# A minibinder against a DUF3168 protein

The target is a bacterial DUF3168 domain-containing protein. The site considered here spans several strands and their neighbouring loops, mixing hydrophobic side chains with acidic ones.

Target sequence: MNAVKEQLEIMLEKFKAGHLAETDIESALLLADDTEVSPRQSLLYLQAPTTHPYAAVIGISIFEEGKDMDGLDKNGDFLYTSIKNALDDGWRIIKFPEMSLAMNEQDTYGLGYEFVLERWR

Starting binder, 69 residues: SILLEEFSDPEKRLHRYLTKRVEVLREYFAGDDLSDEEIRERIKENVEAQEPRFGDEESFERVADYIFQ

Predicted complex (target, then binder):
Amino acid sequence: MNAVKEQLEIMLEKFKAGHLAETDIESALLLADDTEVSPRQSLLYLQAPTTHPYAAVIGISIFEEGKDMDGLDKNGDFLYTSIKNALDDGWRIIKFPEMSLAMNEQDTYGLGYEFVLERWR
Amino acid sequence: SILLEEFSDPEKRLHRYLTKRVEVLREYFAGDDLSDEEIRERIKENVEAQEPRFGDEESFERVADYIFQ
Repeated sequence: MNAVKEQLEIMLEKFKAGHLAETDIESALLLADDTEVSPRQSLLYLQAPTTHPYAAVIGISIFEEGKDMDGLDKNGDFLYTSIKNALDDGWRIIKFPEMSLAMNEQDTYGLGYEFVLERWR
Repeated sequence: SILLEEFSDPEKRLHRYLTKRVEVLREYFAGDDLSDEEIRERIKENVEAQEPRFGDEESFERVADYIFQ
């Protein structure tokens, strides 16, 4: 949902009706400034037993500035069950597991491979 | 409201997370040729290495006792 686009649609209807006012434009400018100034980064840590995108998630941590989140949905299940599920929900990987860990399965036994993802809102 | 009592209580959030994490890891290790005691110890090591916020051994042991009963 794009708040600036919604405001522009409202302004277009007011313009067509001859009711667009300077205050409408000022409100849109304030909305655009607020949106541009306050994007926040969210970080997602996923652990999986392999590096395959469909590998099952065995651990999750999520961090967003000013919020405490546990990475579970309302039913107590992990928010994402695979790396691909997170990618489909708009997350982007910023750190892949280290290759030395991926090449030595015994060194990662019990710890899994960790992916770090980000999303901006 | 996102301020439900369960979400605002840090201890309940930790317990919820630990319960799910231990369940998932038990299923992951169940395909191995390991005893329940060996699986439990590996889960403990995994949780401690990955989630240092899990600093209360009593909380882990309560969850693990329930799951491995």

Every structure and outcome here is computed, and none comes from a binding experiment. Each candidate modifies the reference, meaning the best design so far, and its substitutions carry forward only if it becomes the new reference. All substitutions are in the binder.

## The edges of the interface

The first candidate brings Phe29→Leu + Asp32→Ser + Tyr66→Gln to a starting design that has no reliable placement on the target. The predicted interaction is stronger, and this becomes the reference. Leu29, in helix 1, rests against target Leu111, while the other two make no lasting contact. The hydrophobic pairing may help seat the helix, though its contribution is not isolated.

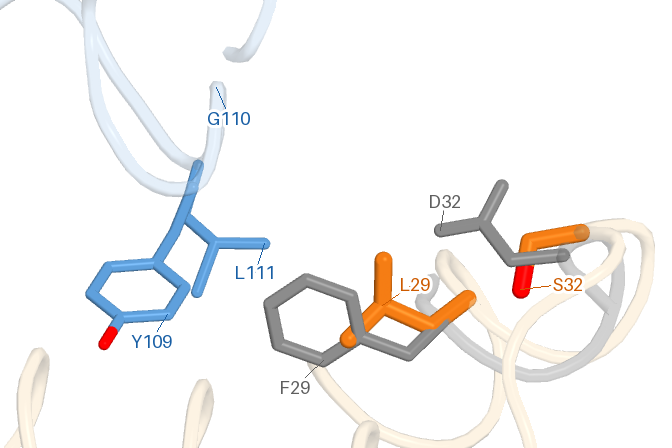
Phe29→Leu and Asp32→Ser near target Tyr109 and Leu111, with old side chains gray, new ones orange and target residues blue. The close-ups each come from a single predicted structure, whose polar contacts are dashed; the text goes by what most predictions agree on, which may be fewer bonds.

Pro52→Gly + Ala64→Val changes residues in helices 2 and 3 that do not engage the target. Predicted binding improves, and both are kept. Neither new residue makes contact, but binder Tyr17 gains target Phe78, and binder Arg21 trades its hydrogen bond with target Gln47 for one to the Ile58 backbone, also meeting Gly59. Removing a helical proline may let the binder settle differently.

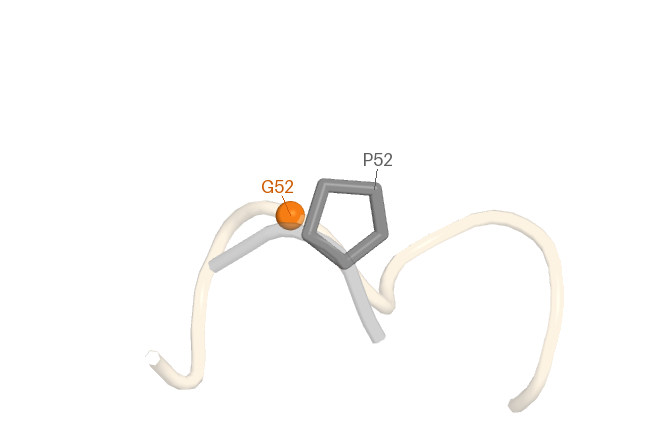
Pro52→Gly, with no target residue close enough to draw.

## Helix 1, between loop and strand

Arg16→Phe + Tyr17→Met + Val24→Leu alters one face of helix 1. Arg16 forms a salt bridge with target Asp70, touches Leu72 and bonds to the Asp73 backbone. Tyr17 bonds to the target's Ile60 backbone and lies against Ile60, Leu72 and Phe78, while Val24 meets target Ile58 and Phe78. Modelled binding loosens greatly, leaving no dependable pose. Losing the polar side chains could explain this, as could crowding at position 24.

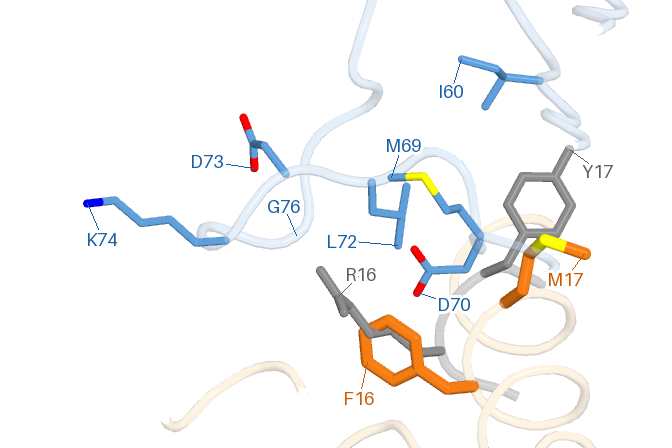
Tyr17→Met and Arg16→Phe overlaid on the reference pose, near target Ile60, Asp70 and Leu72.

Arg16→Lys + Arg21→Leu replaces the arginines that reach target Asp70 and the Ile58 backbone, respectively. Predicted binding goes down. Lys16 touches target Leu72 and Gly76 without a salt bridge, and Leu21 only grazes target Ile58 and Phe78. Leucine's side chain cannot hydrogen-bond, and a new bridge from binder Arg13 to target Asp70 apparently fails to offset the losses.

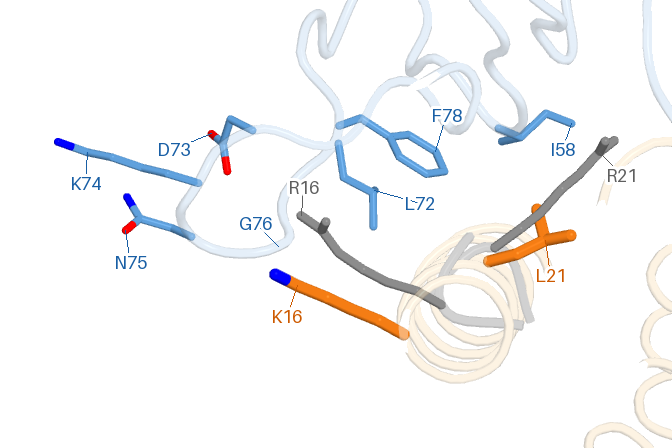
Arg16→Lys and Arg21→Leu near target Ile58, Leu72, Gly76 and Phe78.

In Val24→Ile + Tyr28→Phe + Leu29→His, the valine starts against target Ile58 and Phe78, the tyrosine against Pro49, and the leucine now against Tyr109. Computed recognition is poorer. Ile24 and Phe28 keep their partners, but His29 makes no steady contact. That loss may matter, as may the reduced hold of binder Arg16 and Lys20 on the loop around target Leu72.

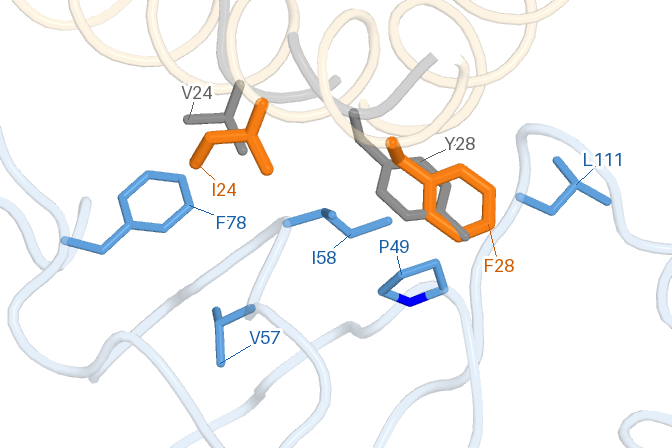
Val24→Ile and Tyr28→Phe near target Pro49, Ile58 and Phe78.

## Contacts across helices 1 and 2

Val24→Ala + Arg42→Asn + Arg53→Lys changes the same valine and two helix 2 arginines. Arg42 leans on target Tyr109, and Arg53 pairs with target Glu114 while touching Tyr45, Ser61 and Phe63. The predicted interaction is much weaker, and the binder cannot be placed reliably. All three replacements are shorter, so they may fall short of their partners.

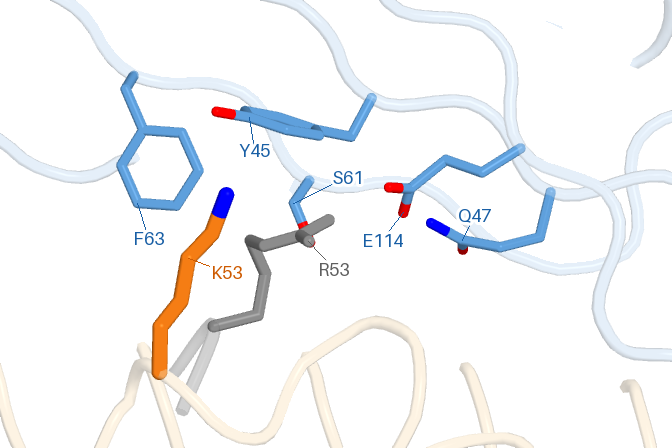
Arg53→Lys overlaid on the reference pose, near target Tyr45, Phe63 and Glu114.

Tyr17→Ile + Lys20→Ser + Val24→Leu replaces three residues that share target Phe78. Lys20 also touches target Leu72 and forms a salt bridge with Asp77. Modelled binding deteriorates sharply, with no trustworthy pose. Serine offers neither lysine's charge nor its long hydrocarbon stem, one plausible cause among the three changes.

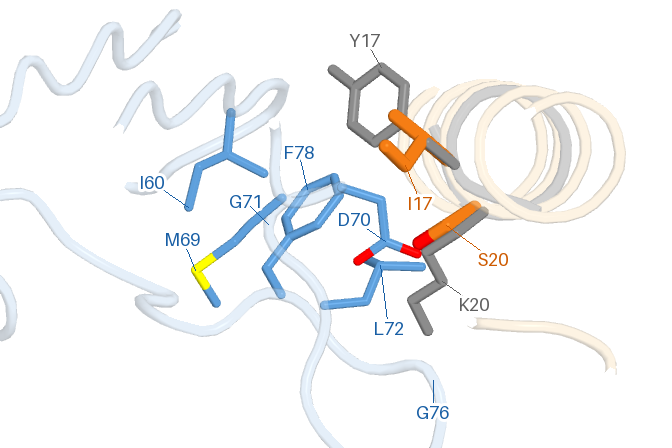
Tyr17→Ile and Lys20→Ser overlaid on the reference pose, near target Ile60, Leu72 and Phe78.

Tyr17→Asn + Ala30→Ser + Glu57→Pro removes the ring lying on target Ile60, Leu72 and Phe78 and changes two noncontacting residues. Predicted binding tightens, making this the reference. Asn17 hydrogen-bonds to the target backbone at both Ile60 and Asp70, while Ser30 and Pro57 stay clear. Binder Arg13 gains target Asp68, and binder Arg21 returns to target Gln47. An amide can both donate and accept hydrogen bonds, which may suit this gap between strand and loop better than a ring does.

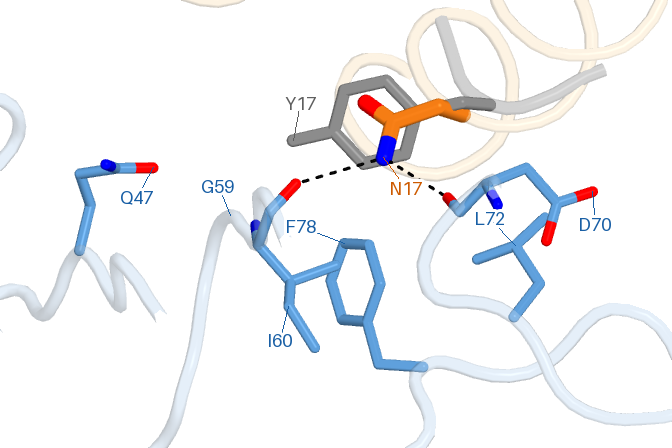
Tyr17→Asn near target Ile60, Asp70, Leu72 and Phe78.

Leu3→Ser + Glu48→Arg involves a loop residue and a helix 2 residue, both without target partners. Computed binding is about flat, so the reference stays. The replacements make no steady contact either, which probably explains why even a charge reversal matters little.

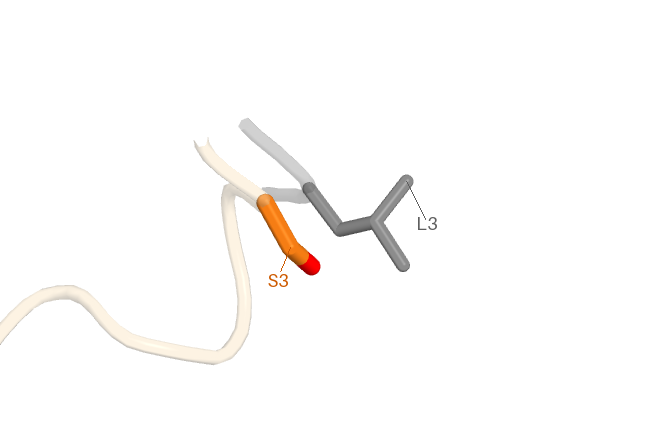
Leu3→Ser, with no target residue within drawing distance.

Arg16→Leu + Gln50→His + Arg53→Tyr replaces the arginines paired with target Asp70 and Glu114, plus a glutamine that brushes target Gln47. Predicted recognition is far poorer. Leu16 only skims target Leu72, His50 rests on target Gln47, and Tyr53 meets target Tyr45 and Phe63 while hydrogen-bonding to Glu114. The added ring contacts seem a poor exchange for the two arginines' salt bridges.

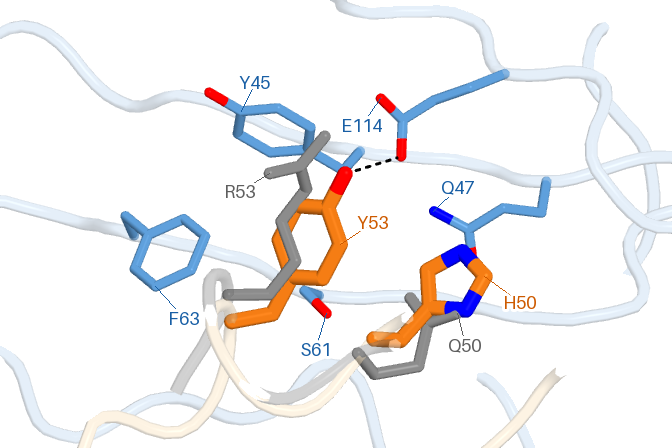
Arg53→Tyr and Gln50→His near target Tyr45, Gln47, Phe63 and Glu114.

Asn17→Tyr + Ser30→Ala + Ser32→Asp restores three starting residues. Of those replaced, only Asn17 touches the target, at the Ile60 and Asp70 backbone. The modelled interaction is much weaker. Tyr17 keeps the bond to target Ile60 and regains Leu72 and Phe78, but lacks the Asp70 bond; binder Leu34 and Arg42 also lose target Tyr109. This supports a preference for asparagine, although the other two reversions could act indirectly.

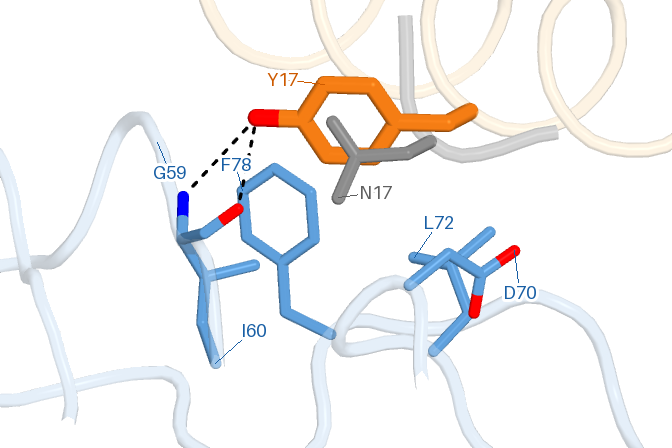
Asn17→Tyr near target Ile60, Asp70, Leu72 and Phe78.

## The loops flanking the site

Arg13→Val + Asn17→Ser + Lys20→Leu changes that asparagine along with the residues salt-bridged to target Asp68 and Asp77. Predicted binding deteriorates severely, and no clear pose emerges. Removing two positive charges opposite an acidic loop is a likely cause, and serine may be too short to span both backbone partners.

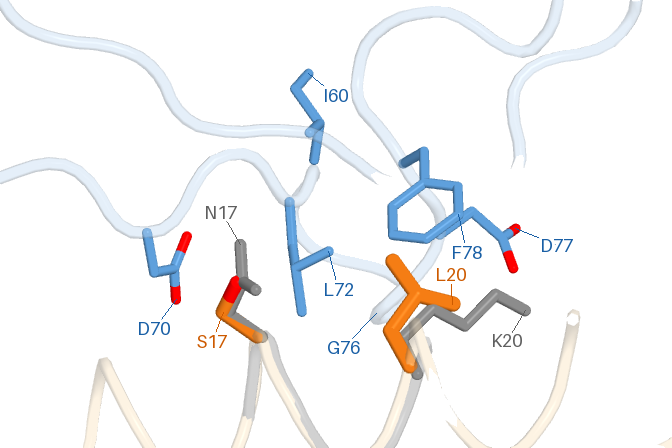
Lys20→Leu and Asn17→Ser overlaid on the reference pose, near target Ile60, Asp70 and Asp77.

Arg16→Lys + Leu34→Gly + Arg42→Met alters the salt-bridge partner of target Asp70 and two residues resting on target Tyr109. Modelled binding is roughly preserved, and the reference is unchanged. Lys16 lightly touches target Asp70 and Leu72, Gly34 loses contact, and Met42 keeps target Tyr109. Position 42 may therefore need reach more than charge. The tolerance of Lys16 also casts suspicion on Leu21 in their earlier pairing, though the background differs.

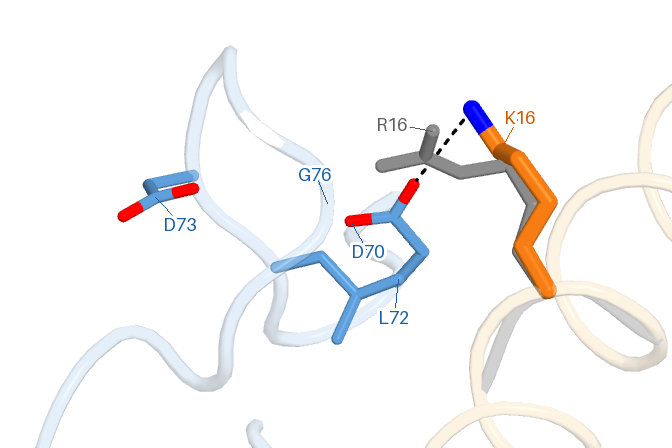
Arg16→Lys near target Asp70, Leu72, Asp73 and Gly76.

Leu25→Tyr + Leu34→Gln + Arg42→Met revisits both partners of target Tyr109 and enlarges a leucine lying on target Ile58. Predicted binding goes down. Tyr25 keeps target Ile58 and adds packing and a backbone hydrogen bond at Gly110. However, neither Gln34 nor Met42 holds target Tyr109, and binder Asn46 loses its bond to the target's Leu111 backbone. The larger ring may push this loop away from helix 2.

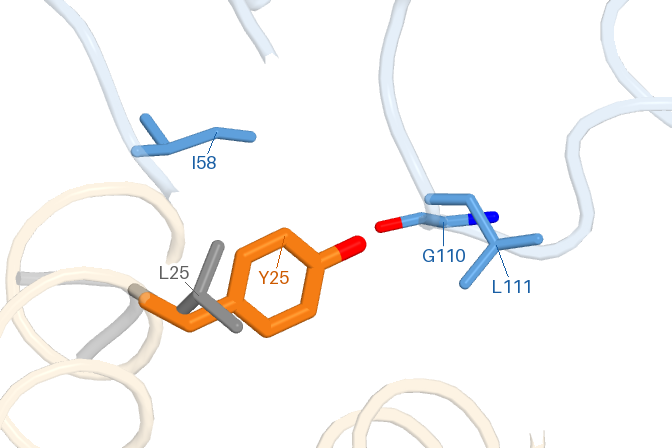
Leu25→Tyr near target Ile58, Gly110 and Leu111.

In Arg13→Lys + Leu14→Met + Ala49→Gly, only the arginine starts in contact, lying against target Asp68 and Asp70 and forming a salt bridge with the former. Computed recognition is better, and all three enter the reference. Lys13 makes the same contacts, while Met14 and Gly49 have no steady partners. The contacts do not explain the gain.

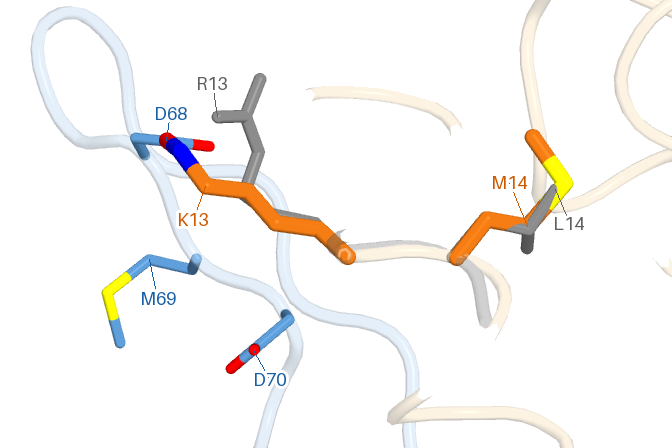
Arg13→Lys and Leu14→Met near target Asp68, Met69 and Asp70.

## The centre of the site

Arg21→Leu + Val24→Leu replaces a hydrogen-bond donor to target Gln47 and the valine against target Ile58 and Phe78. The predicted interaction is far weaker, without a reliable pose. Each substitution has appeared in weaker candidates before, suggesting that a lost polar contact, a poor fit at position 24, or both are responsible.

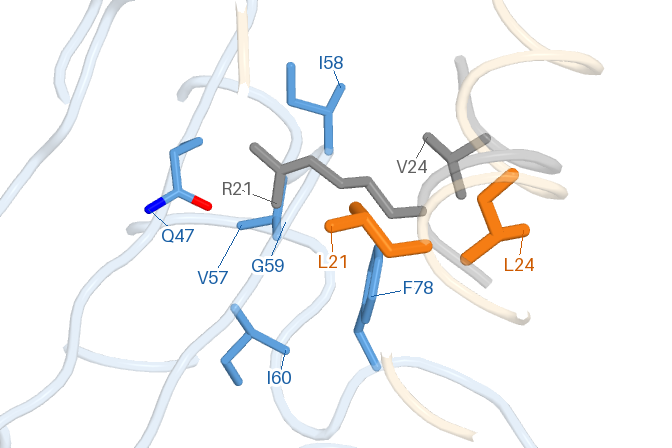
Val24→Leu and Arg21→Leu overlaid on the reference pose, near target Gln47, Ile58 and Phe78.

Asn17→Leu + Arg21→Glu + Asn46→His changes the residues hydrogen-bonded to target Ile60 and Asp70, to Gln47, and to Leu111, respectively. Modelled binding deteriorates greatly. Leu17 lies against target Ile60 and Leu72, and His46 against target Leu111, both without their predecessors' bonds. Glu21 meets target Gly59 and Phe78 and bonds to the Ile60 backbone. Binder Arg53 leaves target Tyr45 and Glu114 for Ile60 and Ser61. Packing seems unable to replace the amide bonds, and glutamate may be unwelcome near an acidic surface.

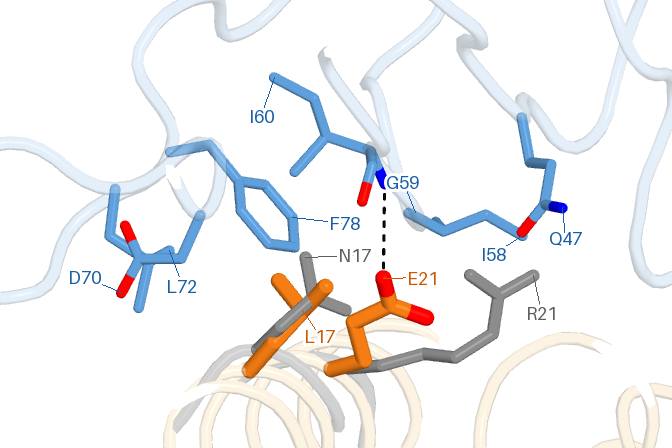
Arg21→Glu and Asn17→Leu near target Gln47, Ile60, Asp70 and Phe78.

Arg16→Asn + Arg21→Phe + Arg42→Lys replaces the arginines contacting target Asp70, Gln47 and Tyr109. Predicted binding loosens drastically, and the binder's placement is uncertain. Asparagine cannot form a salt bridge, nor phenylalanine a side-chain hydrogen bond, so these two are likelier causes than the conservative lysine.

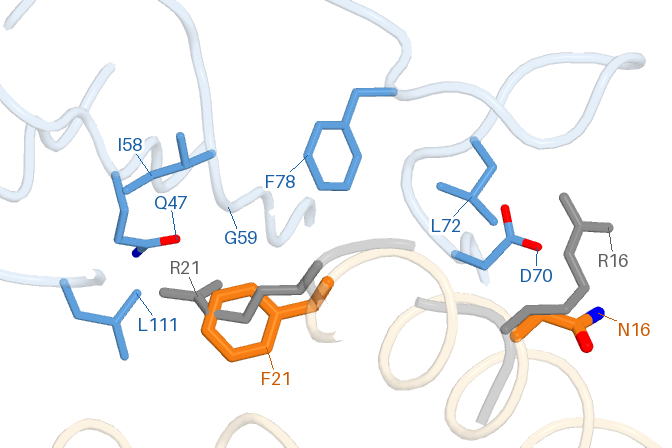
Arg21→Phe and Arg16→Asn overlaid on the reference pose, near target Gln47, Asp70 and Leu72.

Asn17→Trp + Val24→Trp + Arg53→Thr changes the link between target Ile60 and Asp70, the contact with Ile58 and Phe78, and the partner of Tyr45 and Glu114. Computed binding falls steeply, with no convincing pose. Two tryptophans probably overfill spaces suited to small residues, while threonine cannot supply the salt bridge.

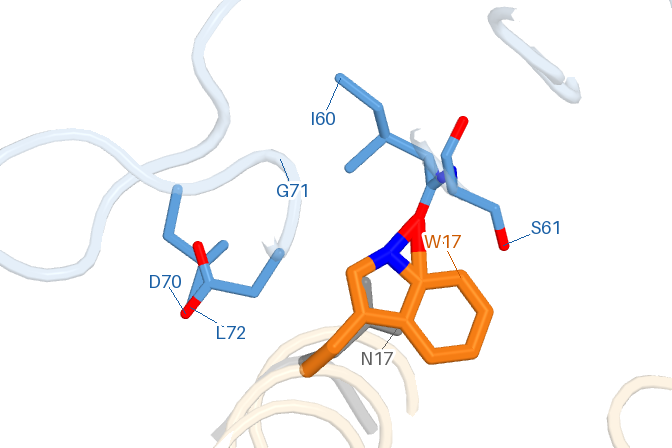
Asn17→Trp overlaid on the reference pose, near target Ile60, Asp70 and Leu72.

## The whole interface

The best design is the reference carrying Arg13→Lys + Leu14→Met + Tyr17→Asn + Phe29→Leu + Ala30→Ser + Asp32→Ser + Ala49→Gly + Pro52→Gly + Glu57→Pro + Ala64→Val + Tyr66→Gln. It is predicted to bind far better than the start, with a confidently modelled interface.

Final sequence: SILLEEFSDPEKKMHRNLTKRVEVLREYLSGSDLSDEEIRERIKENVEGQEGRFGDPESFERVVDQIFQ

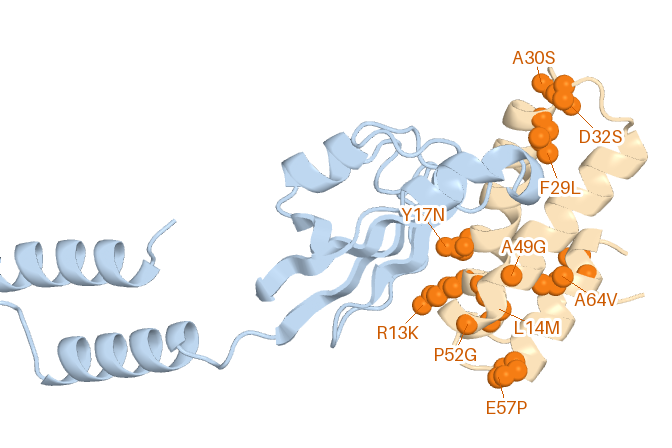
The final complex, with the target pale blue, the binder pale orange and side chains that differ from the start as orange spheres.

The predictions favor a binder whose first helix presents positive charge to the target's acidic loop: Lys13, Arg16 and Lys20 pair with target Asp68, Asp70 and Asp77, respectively. They also favor a small amide at position 17 for the target backbone, and Arg21 for target Gln47. Farther along, compact Val24, Leu25 and Tyr28 cover the target's hydrophobic Ile58, Phe78, Leu111 and Pro49. Helix 2 adds a long side chain at position 42 against target Tyr109, Asn46 at the target's Leu111 backbone, and Arg53 at target Tyr45 and Glu114.

The predictions disfavor stripping these positive charges, trading hydrogen-bonding side chains for hydrophobic ones, resizing Val24 or enlarging Leu25. Because every candidate combines substitutions, each single-position preference remains an inference.